The site on polynucleotide kinase posed a mixed chemical problem: an exposed β-strand edge offered backbone hydrogen bonds, the surface beside it was aromatic and aliphatic, and charged side chains lay around the rim. A 63-residue minibinder had to accommodate all three. All structures and effects on binding described here came from computer prediction, not from experiments.

Target sequence: MKIATWDIDGVIFLGEDLPGCTPRPNDFIITGRSFEEADETLEMLHERGIHNRVFFNPIPFHKKTRESSGIHKANTIIYLLRNGYDVVYHFEDDPIQEEIIEKMVPEIKVIRINHKNEIELENVRQGER

Starting binder sequence: MEKITVRLNPAQQNVFISMLGAYTFGDKPSVELFNKLSKDEKKEVLETFKKYYPDAEFKELKV

Predicted starting complex, target first:
Amino acid sequence: MKIATWDIDGVIFLGEDLPGCTPRPNDFIITGRSFEEADETLEMLHERGIHNRVFFNPIPFHKKTRESSGIHKANTIIYLLRNGYDVVYHFEDDPIQEEIIEKMVPEIKVIRINHKNEIELENVRQGER
Amino acid sequence: MEKITVRLNPAQQNVFISMLGAYTFGDKPSVELFNKLSKDEKKEVLETFKKYYPDAEFKELKV
């Protein structure tokens, strides 16, 4: 079964009551958010009816960067591929993380989500997650 | 491989993703989400998808 993986910030969560994208039920969520943020993050997802499995970033909240988040996501996708999951897409909003994932996992296709209206002003800041 | 960057509003992004599911996974596209778009939004999301997948056809999605 073909599946996709999904970033949270800038893809699923846009902030300010803005609707984000909803993952398909069988897909996985891979986030730059740390385990310290897990309880809050899961609560927010569950409020949206989103119950997909979430792979949190093992790097602590105060140590992560856009680059380390991209590497975490790439490593998680590689792990999924090695365990027999047919990952075909990853949905991402951060061009730095997109580039890292594309280089580390050339067999999948990264779909970069670039929201037209709300995210342009804050685009640079969301990639750390 | 050619980069795919989808510059659309959030409602259109959900429709684009639904179309991707249909094209790649054999799902049915969400006619409900598509019909909530304005006429111009419908045209734009169809054109955007055809830019990356020129052989795609979605008979269920009518402007």

In the starting model, the binder's first strand paired with the target's strand around Arg112 and Asn114, and its first helix lay across the target's Trp6, Tyr89 and Phe91. Each trial was compared with the working design, the best one up to that point. Edits always refer to the binder.

Trial 1 was R7K+D27E. Arg7, on the binder's strand, had packed against the target's Asn114 and Lys116 and hydrogen-bonded to both, while Asp27, in a loop, had formed a salt bridge with the target's Arg24. Predicted binding was much weaker. Glu27 kept the bridge, but Lys7 only rested against Asn114. The lost hydrogen bonds were a plausible cause, although the two edits could not be separated.

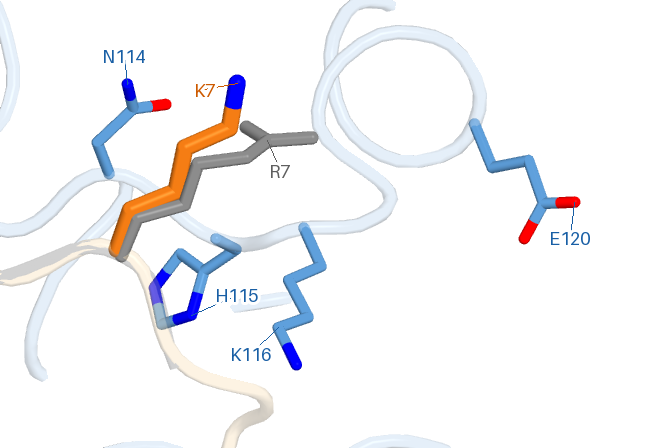
R7K, with the old side chain in gray, the new one in orange, and target residues including Asn114, His115 and Lys116 in blue. Here and below, any dashes link polar atoms that lie close in one sampled model; a bond that most other predictions lack is treated as absent in the text.

Trial 2, R7K+I17F, paired the same strand edit with a change to helical Ile17, which had sat against the target's Trp6, Cys21 and Phe91. The pair was predicted to weaken binding greatly, and no reliable complex emerged. Lys7 had now appeared in two poor variants, so the aromatic ring could not be singled out.

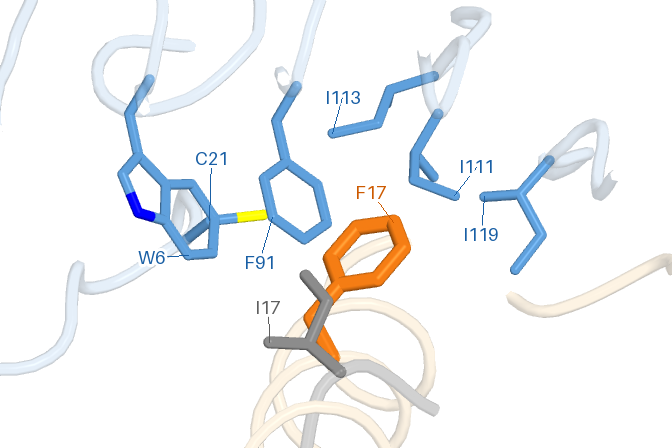
I17F beside the target's Trp6, Cys21 and Phe91.

In trial 3, L20F+E44R, the edits fell on Leu20, which had packed from the first helix onto the target's Tyr89, Phe91 and Ile111, and on Glu44, the third helix's salt-bridge partner for the target's Lys116. Predicted binding was sharply reduced, and the binder's placement became uncertain. Arginine probably faced repulsion from Lys116, and phenylalanine may have fitted leucine's space poorly.

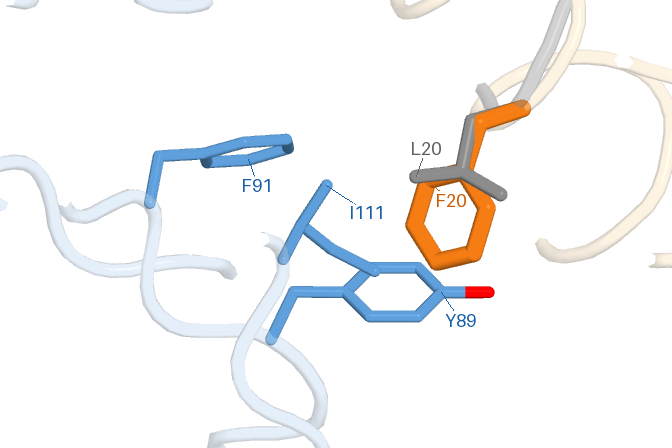
L20F overlaid on the earlier design's pose, with the target's Tyr89, Phe91 and Ile111.

Trial 4 tested K3Y+E44W. The binder's Lys3, in the loop before the strand, had paired with the target's Glu102, as Glu44 had with Lys116. Predicted binding was far weaker, with no dependable arrangement of the chains. Neutral aromatic residues could replace neither salt bridge, which may explain the loss.

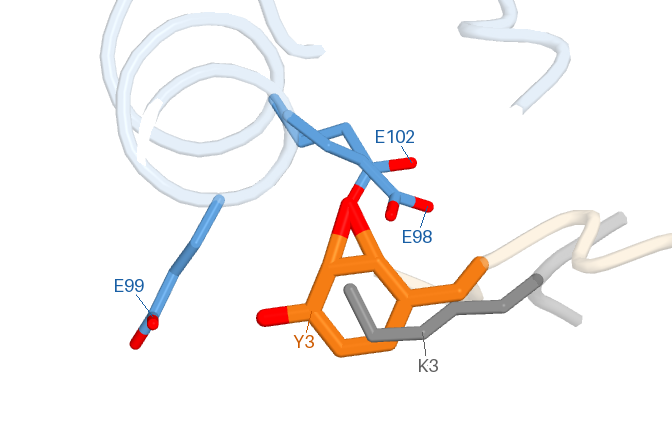
K3Y near the target's Glu98, Glu99 and Glu102.

R7E+E44K, in trial 5, reversed the charges of two binder residues that had touched the target's Lys116, with Arg7 also bonding to Asn114. The swap was predicted to weaken binding. Glu7 merely packed on Asn114, and Lys44 found no lasting partner. The binder's Gln13 gained a hydrogen bond to the Asn114 backbone, while its Asn14 lost one to the target's Gly20. Apparently, moving the acid to position 7 did not make up for the original polar contacts.

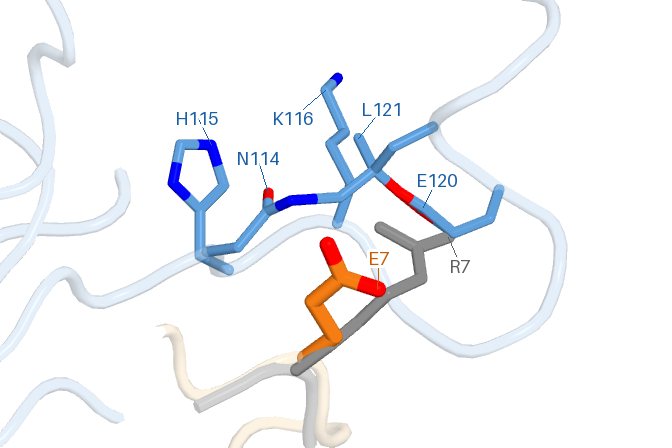
R7E with the target's Asn114, His115, Lys116 and Glu120.

Trial 6 introduced V6E+T24I. The binder's Val6 had made backbone hydrogen bonds with the target's Arg112 and Asn114, and helical Thr24 had both packed on and hydrogen-bonded to the target's Tyr89. Predicted binding was heavily reduced, and the model settled on no clear complex. Isoleucine lacked threonine's hydroxyl, and glutamate may have been costly to bury at the strand junction.

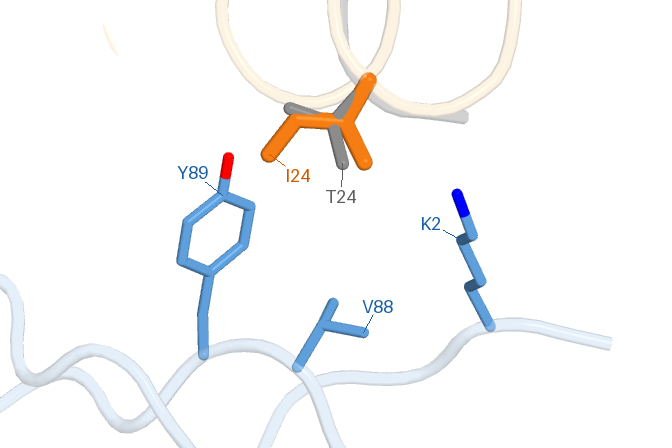
T24I superimposed on the earlier design's pose, near the target's Lys2, Val88 and Tyr89.

Trial 7, N14L+T24V, changed two polar residues of the first helix: Asn14, which had bonded to the backbone of the target's Gly20 and Thr22, and Thr24, the partner of Tyr89. Predicted binding was much weaker, leaving no trustworthy contacts to inspect. Both replacements roughly preserved size but could not form side-chain hydrogen bonds, suggesting that shape alone was insufficient in at least one place.

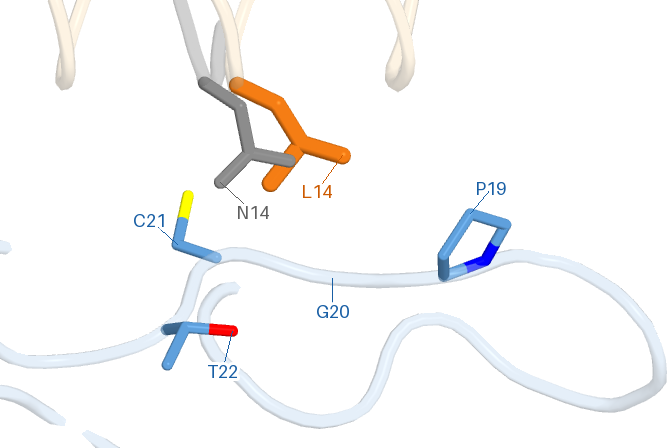
N14L beside the target's Pro19, Gly20, Cys21 and Thr22.

Trial 8 used N14D+L20V, altering the binder's link to the Gly20 and Thr22 backbone and its packing on Tyr89, Phe91 and Ile111. This was predicted to weaken binding severely, and the docking was unresolved. Aspartate could not donate hydrogen bonds as the amide had, while valine was shorter and less suited to a helix than leucine. Either could have been responsible.

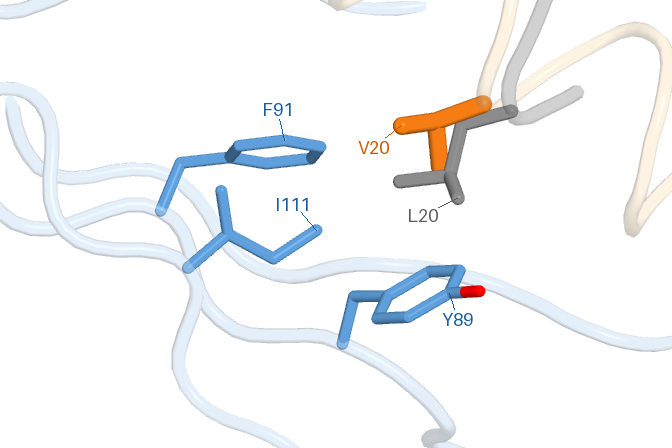
L20V with the target's Tyr89, Phe91 and Ile111.

In trial 9, K3T+L8I, the binder's Lys3 had bridged to the target's Glu102, and Leu8, at the strand's end, had paired through its backbone with Lys116. Predicted binding was greatly reduced, without a credible bound structure. Threonine removed the charge, and isoleucine's branching near the main chain may have disturbed the strand's exit.

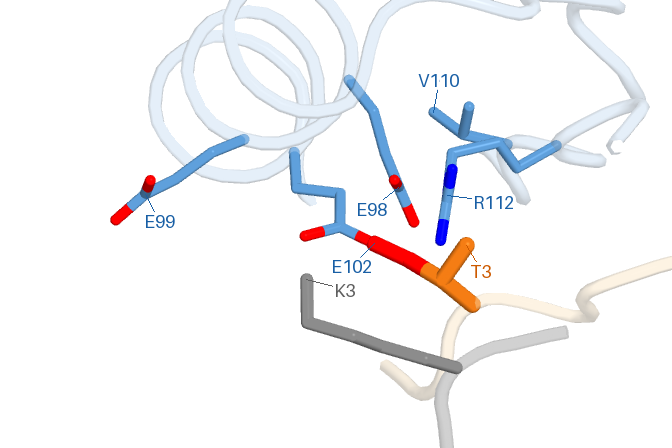
K3T near the target's Glu98, Glu99, Glu102 and Arg112.

Trial 10 was I17W+F25W, both in the first helix. Ile17 had touched the target's Trp6, Cys21 and Phe91, and Phe25 had lain against its Lys2, Arg24, Val88 and Tyr89. Predicted binding was essentially unchanged, so the working design stayed. The binder's Trp17 packed on Trp6, Arg24 and Phe91 and bonded to the Thr22 backbone, while Trp25 bonded to the Lys2 backbone and traded Val88 for the target's Ile3. Leu8 gained a backbone bond to Asn114, but the binder's Thr5, Asn14 and Tyr53 lost contacts with Arg112, Gly20 and Tyr89, respectively. There was evidently room for large rings, with gains and losses perhaps cancelling.

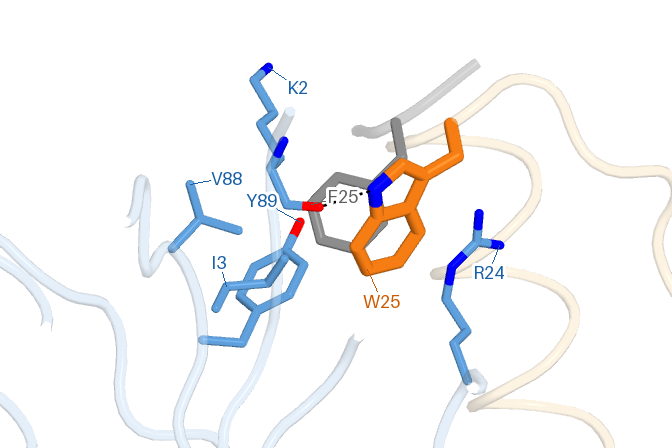
F25W among the target's Lys2, Ile3, Arg24, Val88 and Tyr89.

D27L+E44W, in trial 11, replaced the binder acids that had paired with the target's Arg24 and Lys116. Predicted binding was far weaker, and the binder's position was poorly defined. Hydrophobic side chains offered these basic residues no countercharge, a likely reason for the decline.

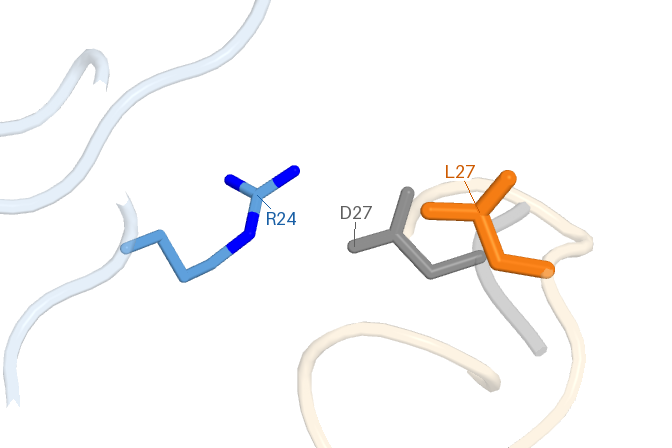
D27L laid onto the earlier design's pose, next to the target's Arg24.

Trial 12 combined M1L+L20G. The binder's terminal Met1 had made no consistent contact, whereas Leu20 had covered the target's Tyr89, Phe91 and Ile111. The edits were predicted to weaken binding markedly, and no convincing complex formed. Glycine was the likelier cause, since it removed the packing side chain and tends to destabilize helices.

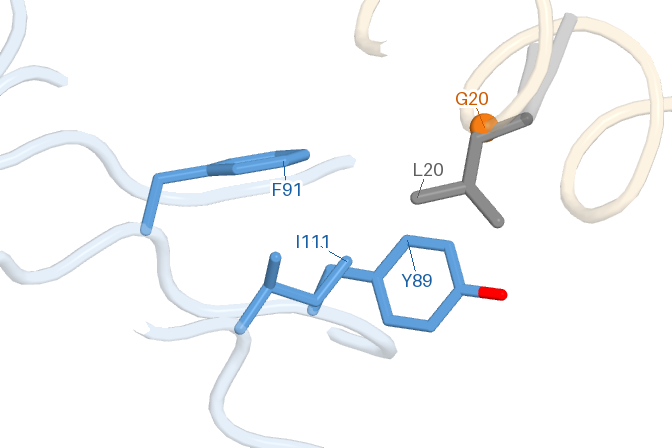
L20G facing the target's Tyr89, Phe91 and Ile111.

Trial 13 made N9E+T24W. Asn9, in the loop between the binder's strand and helix, had only grazed the target's His115 and Lys116, while Thr24 had bonded to Tyr89. Predicted binding was strongly reduced, and the geometry was too uncertain to interpret. As with isoleucine and valine, position 24 lost its hydroxyl, though tryptophan's bulk or the new charge could also have mattered.

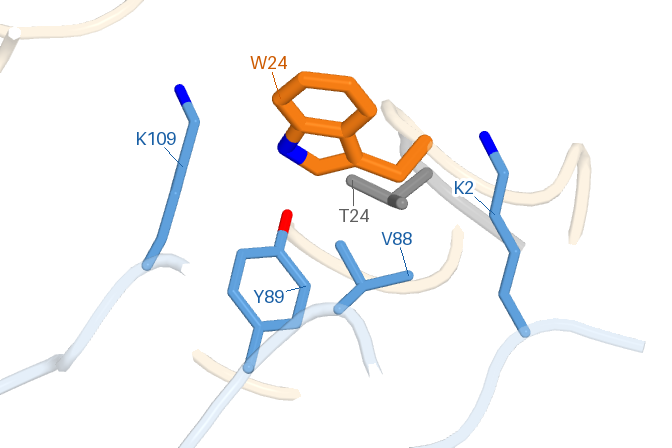
T24W near the target's Lys2, Val88, Tyr89 and Lys109.

Trial 14, R7N+N9T, revisited the binder's Arg7, which had bonded to the target's Asn114 and Lys116, and Asn9, which had brushed His115 and Lys116. Predicted binding was improved, and this became the working design. Asn7 kept a hydrogen bond to Asn114, which lysine and glutamate had not, and Thr9 packed on Lys116. The binder's Leu8 and Gln13 also gained bonds to the Asn114 backbone. Together, the compact polar residues may have let the strand seat more closely.

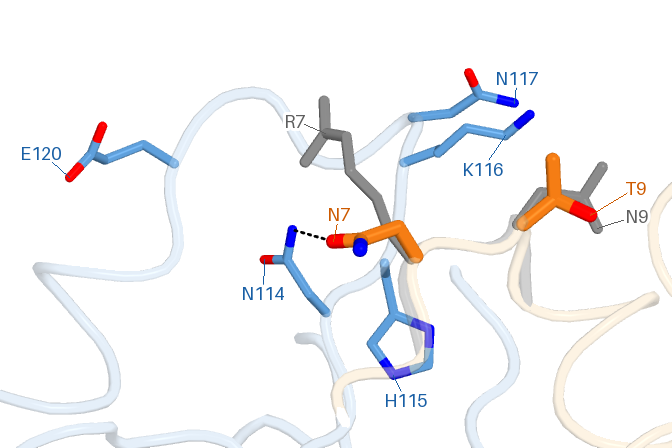
R7N+N9T alongside the target's Asn114, His115, Lys116 and Asn117.

Trial 15 added T5I+V6L to the binder's strand, where Thr5 had packed on the target's Arg112 and Val6 had paired with the backbone of Arg112 and Asn114. Predicted binding was stronger, and both edits were carried forward. Ile5 still lay against Arg112, and Leu6 preserved the backbone bonds while reaching the target's Ile111. Extra nonpolar packing around an intact strand pairing probably helped, although neither edit was tested alone.

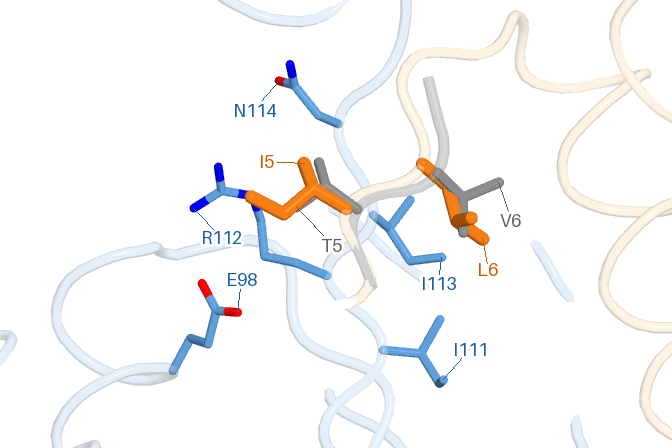
T5I+V6L with the target's Ile111, Arg112, Ile113 and Asn114.

Trial 16 was F25M+E44D. In the working design, Phe25 had contacted the target's Lys2, Ile3, Arg24, Val88 and Tyr89, and Glu44 had bridged to Lys116. Predicted binding was reduced, and the edits were dropped. Asp44 retained the bridge, but Met25 missed Val88. New hydrogen bonds from the binder's Asn14 to Thr22 and from Thr24 to Lys2 did not compensate. A flat ring may have suited this broad patch better than a flexible chain, or the shorter acid may have paired less well.

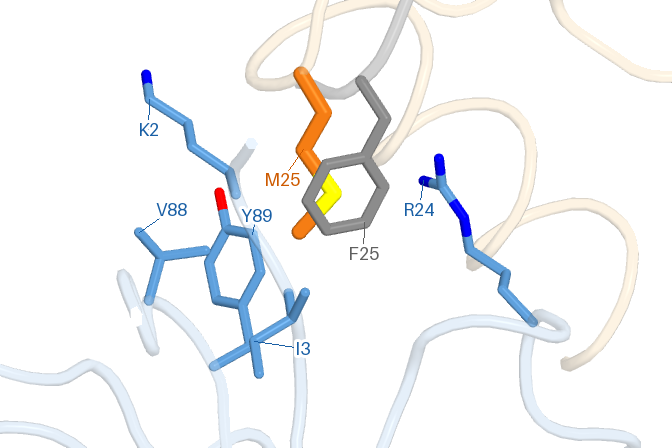
F25M among the target's Lys2, Ile3, Arg24, Val88 and Tyr89.

Trial 17 tested Q13M+P29V. The binder's helical Gln13 had packed on the target's Ile113 and His115, while Pro29, in a loop, had no regular contact. The pair was predicted to strengthen binding and entered the working design. Met13 kept both contacts and added the target's Cys21, although Ile17 lost Cys21 and Leu20 lost Ile111. Methionine plausibly suited these largely nonpolar surroundings better than an amide. Val29 stayed off the interface, so contacts could not explain any contribution it made.

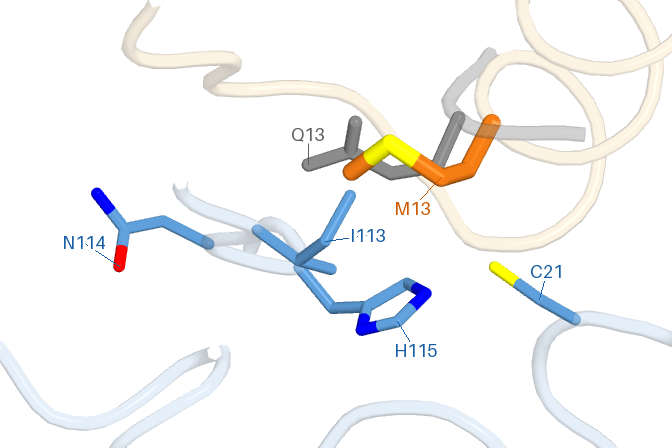
Q13M beside the target's Cys21, Ile113, Asn114 and His115.

This was the best design overall, carrying T5I+V6L+R7N+N9T+Q13M+P29V. Its predicted binding was much stronger than at the start, and its interface was modelled with confidence.

Final binder sequence: MEKIILNLTPAQMNVFISMLGAYTFGDKVSVELFNKLSKDEKKEVLETFKKYYPDAEFKELKV

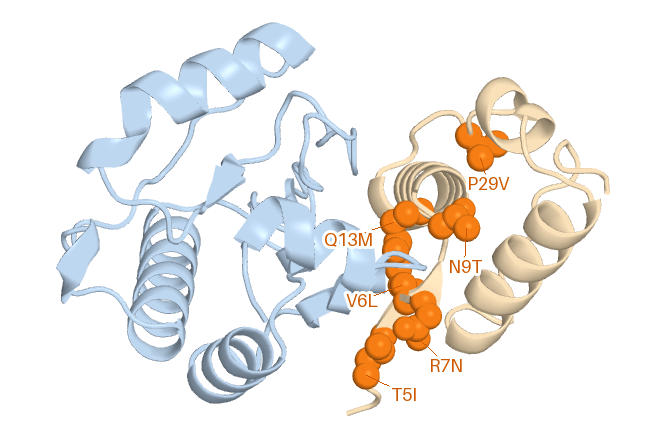
The final complex, with the target in pale blue, the binder in pale orange, and side chains that differ from the start as orange spheres.

The predictions favored a binder strand whose residues 4, 6 and 8 paired with the target's backbone at Arg112, Asn114 and Lys116. Aliphatic side chains suited positions 5 and 6, with a compact hydrogen-bonding residue at 7 and threonine at 9. On the helix, they favored methionine at 13, an amide at 14, a sizeable hydrophobic residue at 17, leucine at 20, threonine at 24 and an aromatic ring at 25. At the rim, they favored keeping the binder's Lys3, Asp27 and Glu44 opposite the target's Glu102, Arg24 and Lys116.

The changes to avoid, by these predictions, were removing or reversing those rim charges, giving up the hydrogen bonds at 7, 14 or 24, placing a charge at 6, and resizing Leu20. Because every trial changed two residues, these preferences for individual positions remained inferences.